Client: The target is methylated-DNA--protein-cysteine methyltransferase from Alteromonadales: MNKNEKIQYIARLIPSGKVATYGQVADLAGFPNGARMVGRALAAAPEGSQIPWHRIINSQGKISLPKDSNAYREQMERLRSEGVIITNGKIKMSEYCWHPDSATLILSIPF

The starting nanobody, numbered sequentially, is: QVQLQESGGGLVQPGGSLRLSCAASGTGANLPNAGWYRQAPGKERELVASIFDGIYIYYAESVEGRFTISRDNVKNTLYLQMNSLKPEDTAMYYCRDRVLKSWGQGTQVTVSS

Computed backbone of the complex, before any changes:
């Protein structure tokens, strides 16, 4: 798998009701300090790929999209439907951050 | 519902430039998750360039270095600046809001001598 595909693979593993930061997804995909690579991988996602982009948020626990945008509303609605509480665009990361076993995940990534 | 209107296509010689625009209307949409696609005759529609979260940019390998995607938040408009155009870039170009999955009607770009 190329870099985008590895990142997209990790993104698909984020459970419903949990969130991950861009930096966390990069680290799990094998690209430390690669938070920007995650954003590019999401931008590169194939049409119809169903990647749960809504579960990926910034390091401040915040939805960064413009609050008057349809994209912000969609991310909010998807996360809320999964049981995530969002207050003023912020998510309590102590409650909702995904904590997988990194070693097990990294070893499971297809070549 | 978002309506998307592309403009700026036309006939241009190889090496020339065009700037495509995609105006969004009927919403508060400012296109933070949007992209440009193209479809040549007999081929499938392919992603050319996209923006995610308003700031993360992807380019298809065939256009990287020649095309630049950008957006204007105030005008709710997505742009594609196309430089060093080649005959292989000839296609109908479409704008897409990738969250609402809306398509524009397309604007034709033809690169020929």
């Amino acid at each position: 798998m190329n870099k985008n595909e590895k990142i997209q693979y990790i993104a698909r593993l984020i459970p419903s009701g949990k969130v991950a930061t861009y930096g966390q997804v990069a680290d799990l995909a094998g690209f430390p300090n690669g938070a920007r690579m995650v954003g590019r991988a999401l931008a590169a996602a194939p049409e119809g790929s169903q990647i749960p982009w809504h579960r990926i948020i910034n390091s401040q626990g915040k939805i960064s999209l413009p609050k008057d945008s349809n994209a912000y509303r969609e991310q909010m609605e998807r996360l809320r439907s999964e049981g995530v509480i969002i207050t003023n665009g912020k998510i309590k990361m102590s409650e909702y951050c995904w904590h997988p076993d990194s070693a097990t995940l990294i070893l499971s990534i297809p070549f | 519902q978002v309506q998307l209107q592309e403009s700026g296509g036309g006939l241009v010689q190889p090496g020339g430039s065009l700037r495509l625009s995609c105006a969004a209307s009927g919403t508060g949409a400012n296109l933070p998750n949007a992209g440009w696609y193209r479809q040549a005759p007999g081929k499938e529609r392919e992603l050319v360039a996209s923006i995610f979260d308003g700031i993360y940019i992807y380019y298809a390998e065939s256009v990287e270095g020649r095309f630049t995607i950008s957006r204007d938040n105030v005008k709710n408009t997505l742009y594609l600046q196309m430089n060093s155009l080649k005959p292989e870039d000839t296609a109908m170009y479409y704008c897409r809001d990738r969250v609402l999955k809306s398509w524009g009607q397309g604007t034709q770009v033809t690169v020929s001598s």

Consultant: All structures and binding effects here are computed, not measured.

Client: Trial 1 makes the binder substitutions N30H and S50M. N30 touches the target's S69, and S50 hydrogen-bonds to the target's A43 backbone.

Consultant: The pair is expected to reduce affinity sharply. No reliable binding arrangement emerges, leaving the cause unclear.

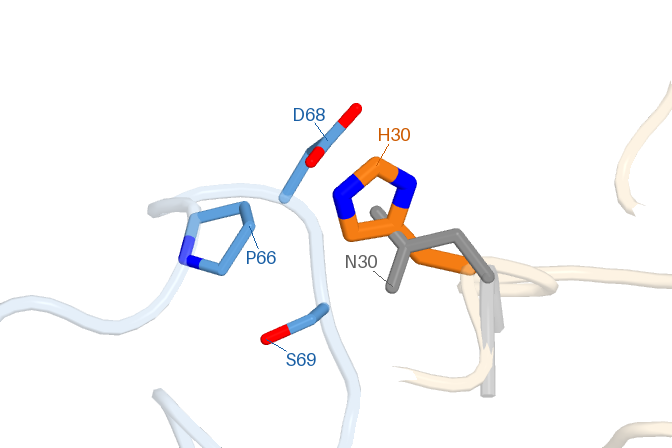
N30H near target P66, D68 and S69, with the old side chain gray, the new orange and target residues blue. In every panel, a dashed line is a polar contact in that particular model; a bond that most other predictions lack is treated as absent in the text.

Client: Trial 2 tries P32F and L100H. P32 rests on target L65 and S69, and L100 on N70.

Consultant: The calculation disfavors it. F32 reaches target L65, P66 and A71, but H100 only grazes E74. Binder Y56, R96 and V99 each lose a contact, perhaps outweighing gains elsewhere.

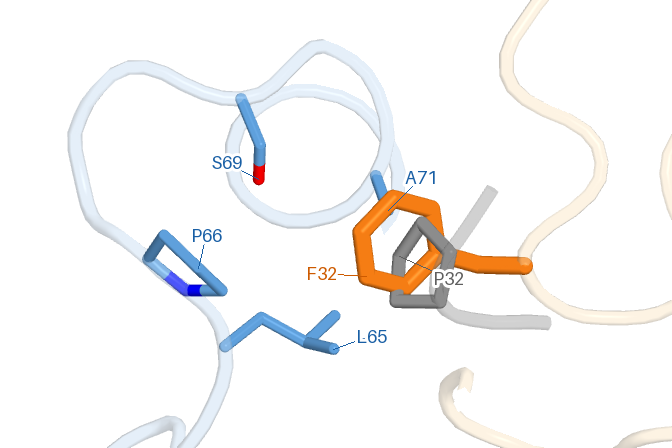
P32F with target L65, P66, S69 and A71.

Client: Trial 3 combines N30H, P32F and D53N. D53, in CDR2, hydrogen-bonds to target S64 and touches L65.

Consultant: These are expected to enhance affinity, and become the current lead. H30 adds target D68, F32 adds P66, and N53 hydrogen-bonds to Y22 instead of S64. Larger rings may cover this loop better, though no substitution is isolated.

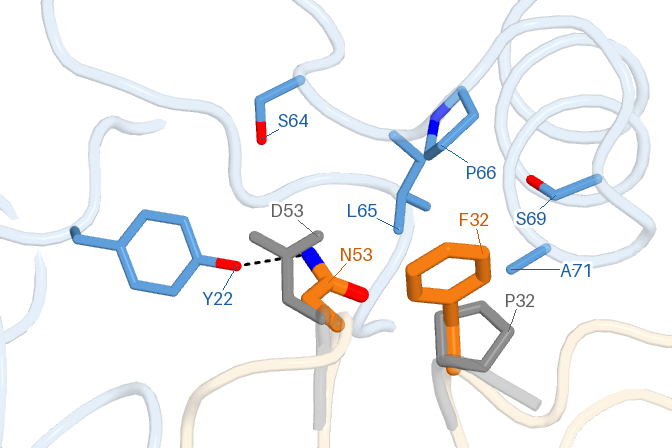
P32F and D53N with target Y22, S64, L65 and P66.

Client: Trial 4 adds S50T and Y58F. S50 bonds to the target's A43 backbone, while Y58 lies against A43 and A44.

Consultant: Predicted affinity is essentially unchanged, so the current lead stays. Both positions keep their contacts, suggesting that Y58's hydroxyl is dispensable.

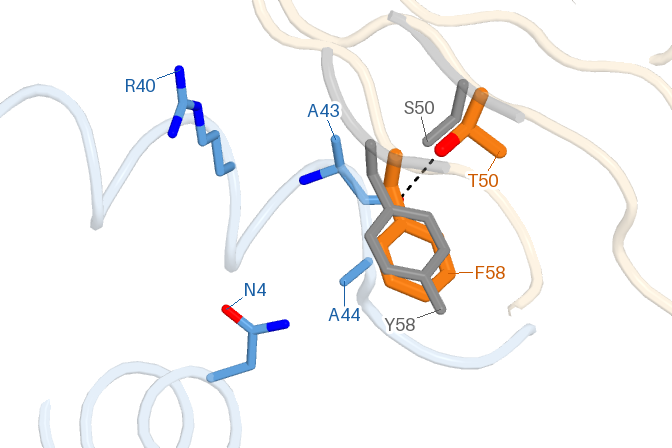
S50T and Y58F beside target A43 and A44.

Client: Trial 5 is Y58R, R96P and V99T. Y58 covers those target alanines, R96 forms a salt bridge with E47, and V99 touches A71 and E74.

Consultant: This is expected to hurt badly. The complex cannot be modelled confidently. Proline cannot keep the salt bridge and may distort CDR3, but any of the three could be responsible.

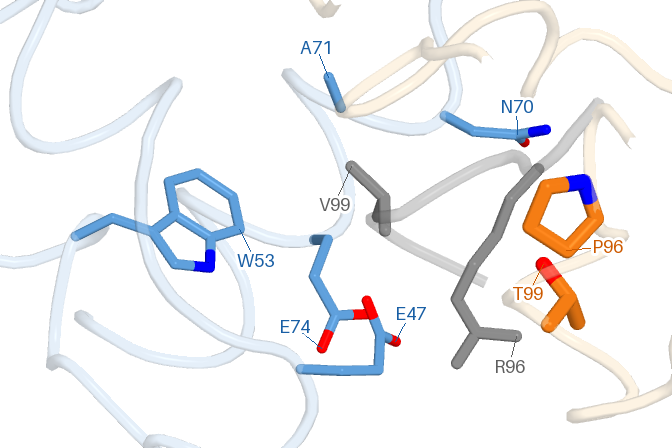
R96P and V99T, overlaid on the earlier pose, with target E47, A71 and E74.

Client: What about trial 6, N33E and L100Y? N33 only brushes target W53 and A71, and L100 meets N70.

Consultant: It is strongly disfavored by the calculation, with no dependable pose. A charge beside the target's nonpolar W53 may be costly.

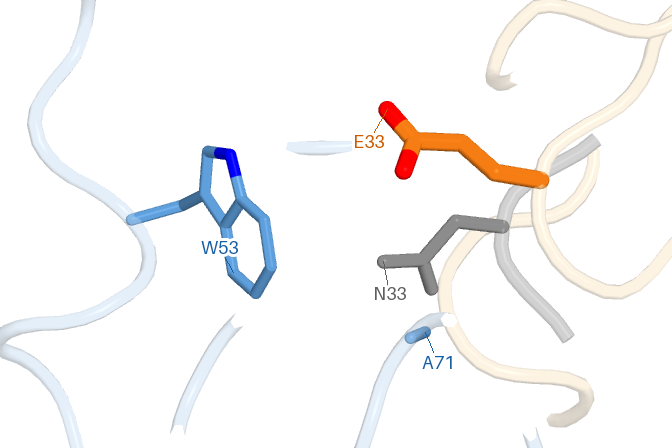
N33E near target W53 and A71.

Client: Trial 7 pairs F32G with S50F. F32 covers target L65, P66 and S69, and S50 bonds to the A43 backbone.

Consultant: A large loss of affinity is expected. The binder's placement is uncertain. Glycine removes the ring's packing, while a rigid phenyl group may crowd position 50.

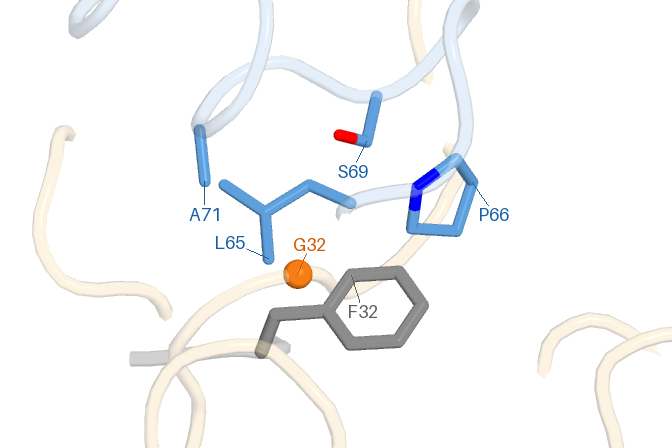
F32G with target L65, P66, S69 and A71.

Client: Trial 8 brings H30L, F52L and Y56V. H30 touches target D68 and S69, F52 nestles among Y22, L42, A43 and W53, and Y56 lies on G39.

Consultant: The calculation heavily disfavors this set. No convincing pose appears, possibly because three rings disappear together.

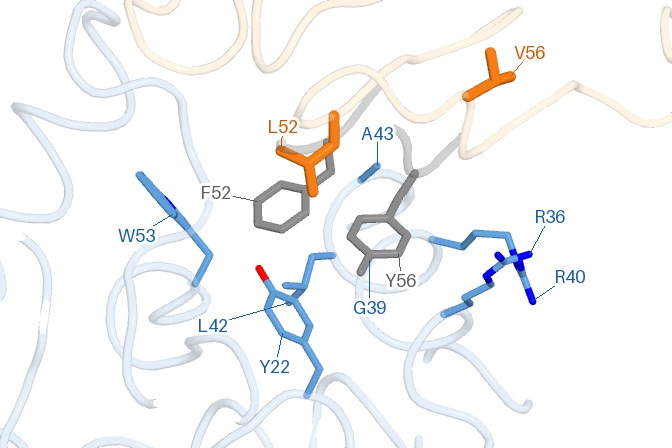
F52L and Y56V with target Y22, G39, L42, A43 and W53.

Client: Trial 9 tries N33M, at the position grazing target W53, and F52V, in that same cluster.

Consultant: Together they are expected to hurt considerably. M33 meets target W53, but V52 keeps only L42 and A43, and binder N53 loses its bond to Y22. Valine is probably too short.

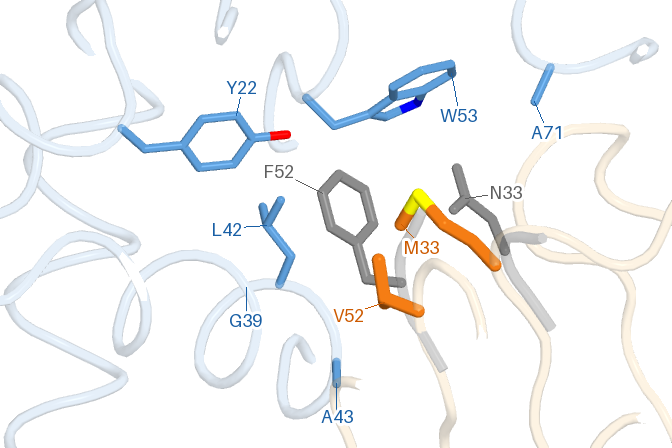
N33M and F52V with target Y22, L42, A43 and W53.

Client: Trial 10 is F52Y, Y56H and I57Y. F52 and Y56 sit as before, and I57 skims target R40 and A43.

Consultant: Affinity is expected to fall steeply. Y52 hydrogen-bonds to target Y22 but leaves W53, H56 touches G39 and R40, and Y57 remains peripheral. CDR1 also loses backbone bonds to N70. The added hydroxyl may displace the ring at 52.

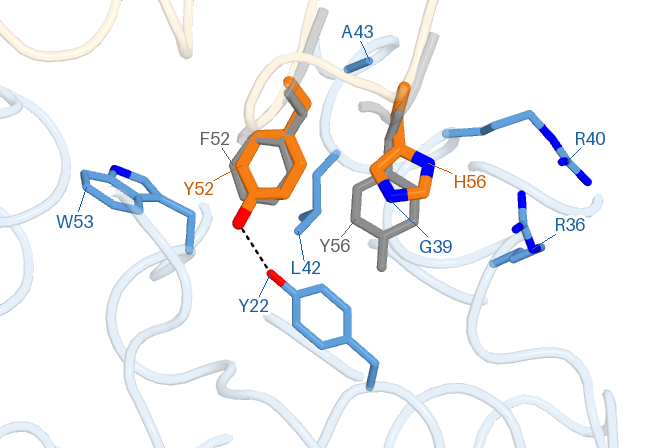
F52Y and Y56H with target Y22, G39, R40 and W53.

Client: In trial 11, G28A and Y56K replace a glycine whose backbone bonds to target N70 and the tyrosine over G39.

Consultant: They are strongly disfavored by the calculation. A28 loses those bonds, while K56 still reaches G39. The methyl group may disturb CDR1, and lysine may be repelled by the target's R36 and R40.

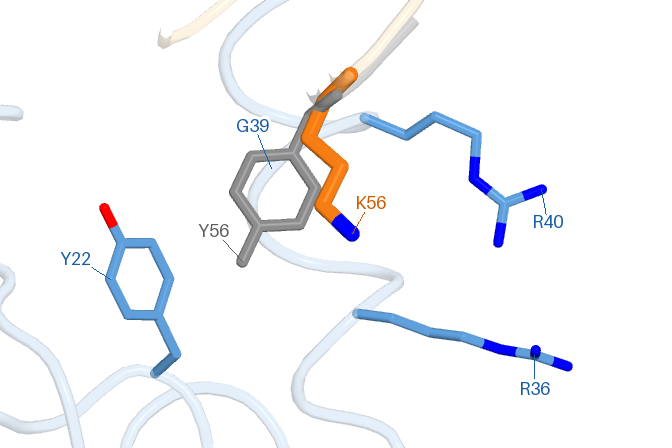
Y56K with target R36, G39 and R40.

Client: Trial 12 makes Y56V and Y58W, changing the tyrosines over target G39 and over A43 and A44.

Consultant: This is expected to reduce affinity greatly, and yields no trustworthy pose. Valine may cover the helix poorly, or tryptophan may be too bulky.

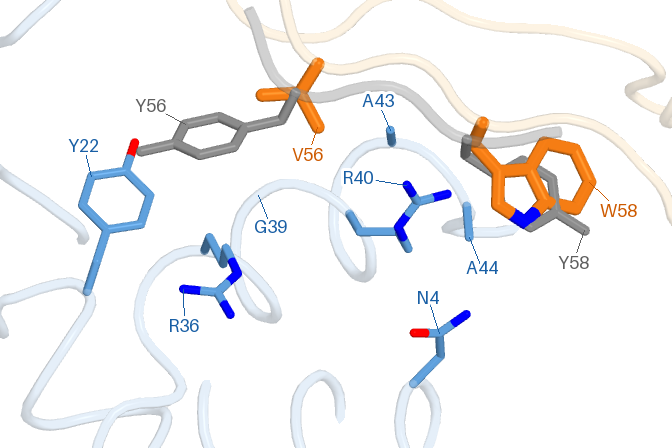
Y56V and Y58W with target G39, A43 and A44.

Client: Trial 13 changes the same tyrosines with Y56A and Y58D.

Consultant: The calculation again disfavors the change heavily. No pose is reliable. Glycine and alanine leave a flat helix surface, which probably suits aromatic rings better than a methyl or carboxylate.

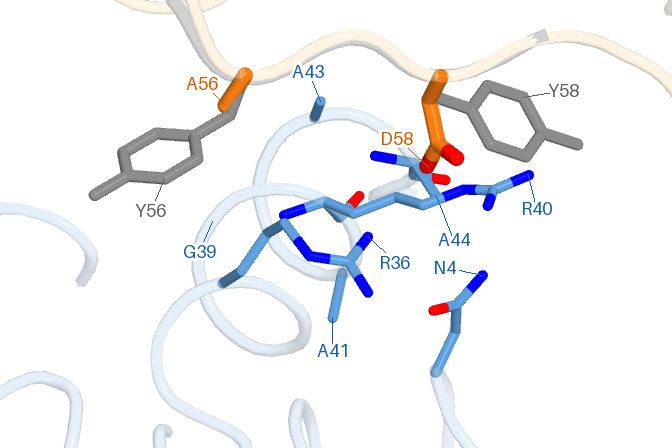
Y56A and Y58D, overlaid on the earlier pose, with target G39, A43 and A44.

Client: Trial 14 is R98L and V99F in CDR3. R98 hydrogen-bonds to the target's backbone at A43 and A45, and V99 touches A71 and E74.

Consultant: The pair is expected to hurt severely. F99 finds target W53, but L98 makes only glancing contact, and binder Y37 loses its bond to E47. Arginine probably suits the exposed carbonyls at the helix end, which leucine cannot bond to.

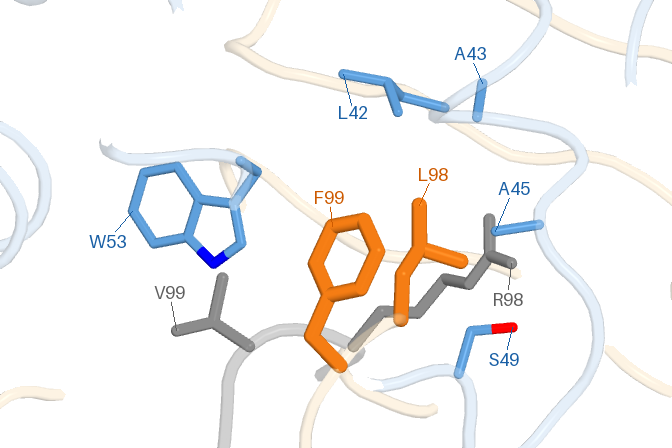
R98L and V99F with target A43, A45 and W53, the old binder overlaid on the new pose.

Client: Trial 15 combines N33W and L100H. N33 scarcely reaches target W53 and A71, and L100 rests on N70.

Consultant: These are expected to help, and both join the current lead. W33 packs against target L42, A45 and W53 and bonds to the L42 backbone, while H100 hydrogen-bonds to E74. Tryptophan plausibly fills underused space, although the credit cannot be divided.

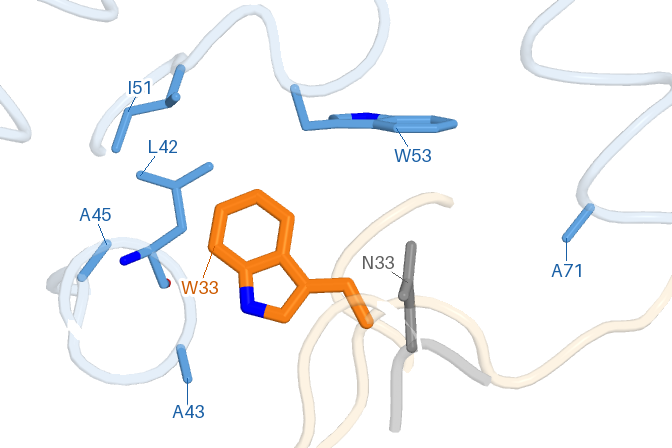
N33W with target L42, A45, I51 and W53.

Client: Trial 16 tries L31G and K101N. Neither original residue steadily contacts the target.

Consultant: The calculation is indifferent, and the current lead stays. Neither replacement makes steady contact, and shifts elsewhere may cancel: binder W33 gains target I51 but loses its L42 bond.

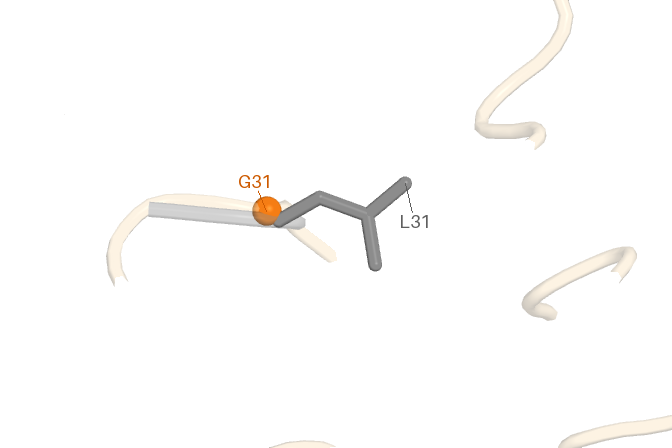
L31G, with no target residue close enough to draw.

Client: Trial 17 pairs K101N with S50M, replacing the serine bonded to the target's A43 backbone.

Consultant: This is favored by the calculation and becomes the current lead. M50 packs against target A43, W33 now bonds to that backbone, and binder L47 meets A44. N101 makes no steady contact. S50M also appears in trial 1, so its value may depend on neighbors such as W33.

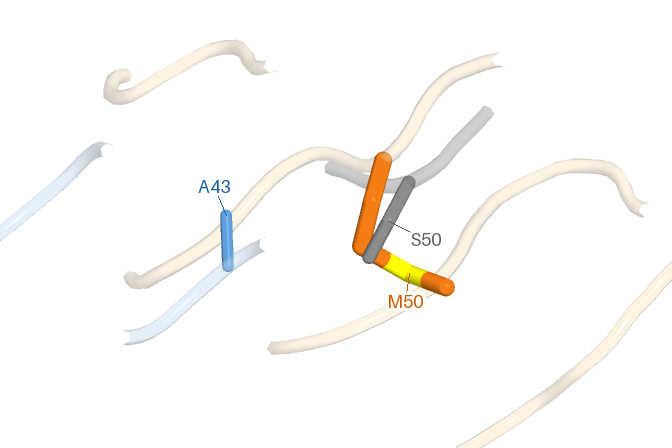
S50M beside target A43.

Client: Trial 18 makes G28D, Y58M and V99A. G28 now grazes target N70 and E74, Y58 covers A44, and V99 touches W53.

Consultant: A large drop in affinity is expected. M58 touches target A43 and A44, and A99 keeps W53 and gains a backbone bond to R78. However, binder W33 loses its A43 bond, and D28 sits near E74, where like charges may repel.

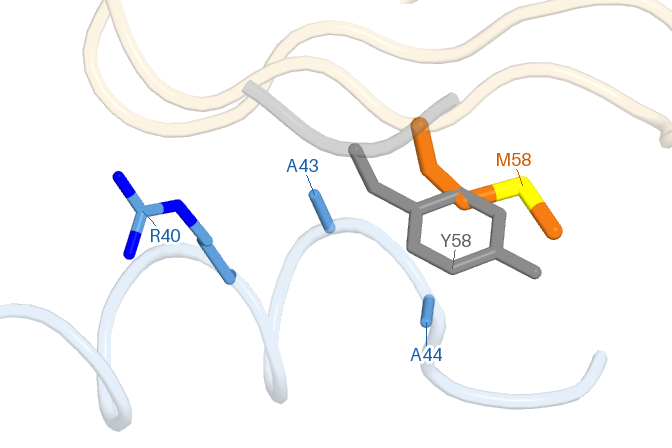
Y58M with target R40, A43 and A44.

Client: Which design is best overall?

Consultant: The one from trial 17, carrying N30H, P32F, N33W, S50M, D53N, L100H and K101N. Its modelled interface is confident, and it is expected to enhance affinity greatly over the start. Its sequence is: QVQLQESGGGLVQPGGSLRLSCAASGTGAHLFWAGWYRQAPGKERELVAMIFNGIYIYYAESVEGRFTISRDNVKNTLYLQMNSLKPEDTAMYYCRDRVHNSWGQGTQVTVSS

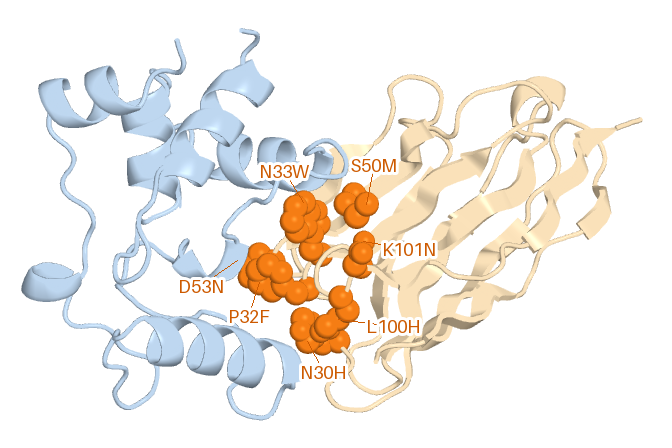
The final complex, target pale blue and binder pale orange, with changed side chains as orange spheres.

Client: What does this target want from a binder?

Consultant: The predictions favor an aromatic core: binder F32, W33 and F52 around the target's W53, also covering L65, I51 and L42 respectively. Tyrosine at binder 56 and tyrosine or phenylalanine at 58 lie along the target helix from R36 to A44, with M50 against A43 and V99 against W53.

Polar partners complete the interface. Binder Y37, R96 and R98 engage target E47, R98 also bonds to backbone, H30 and H100 bond to E74, and N53 bonds to Y22.

The predictions argue against replacing F52 or Y56, removing the CDR3 arginines, enlarging G28, or putting charges at 33 or 58. These substitutions all come in combinations, so each individual warning is an inference.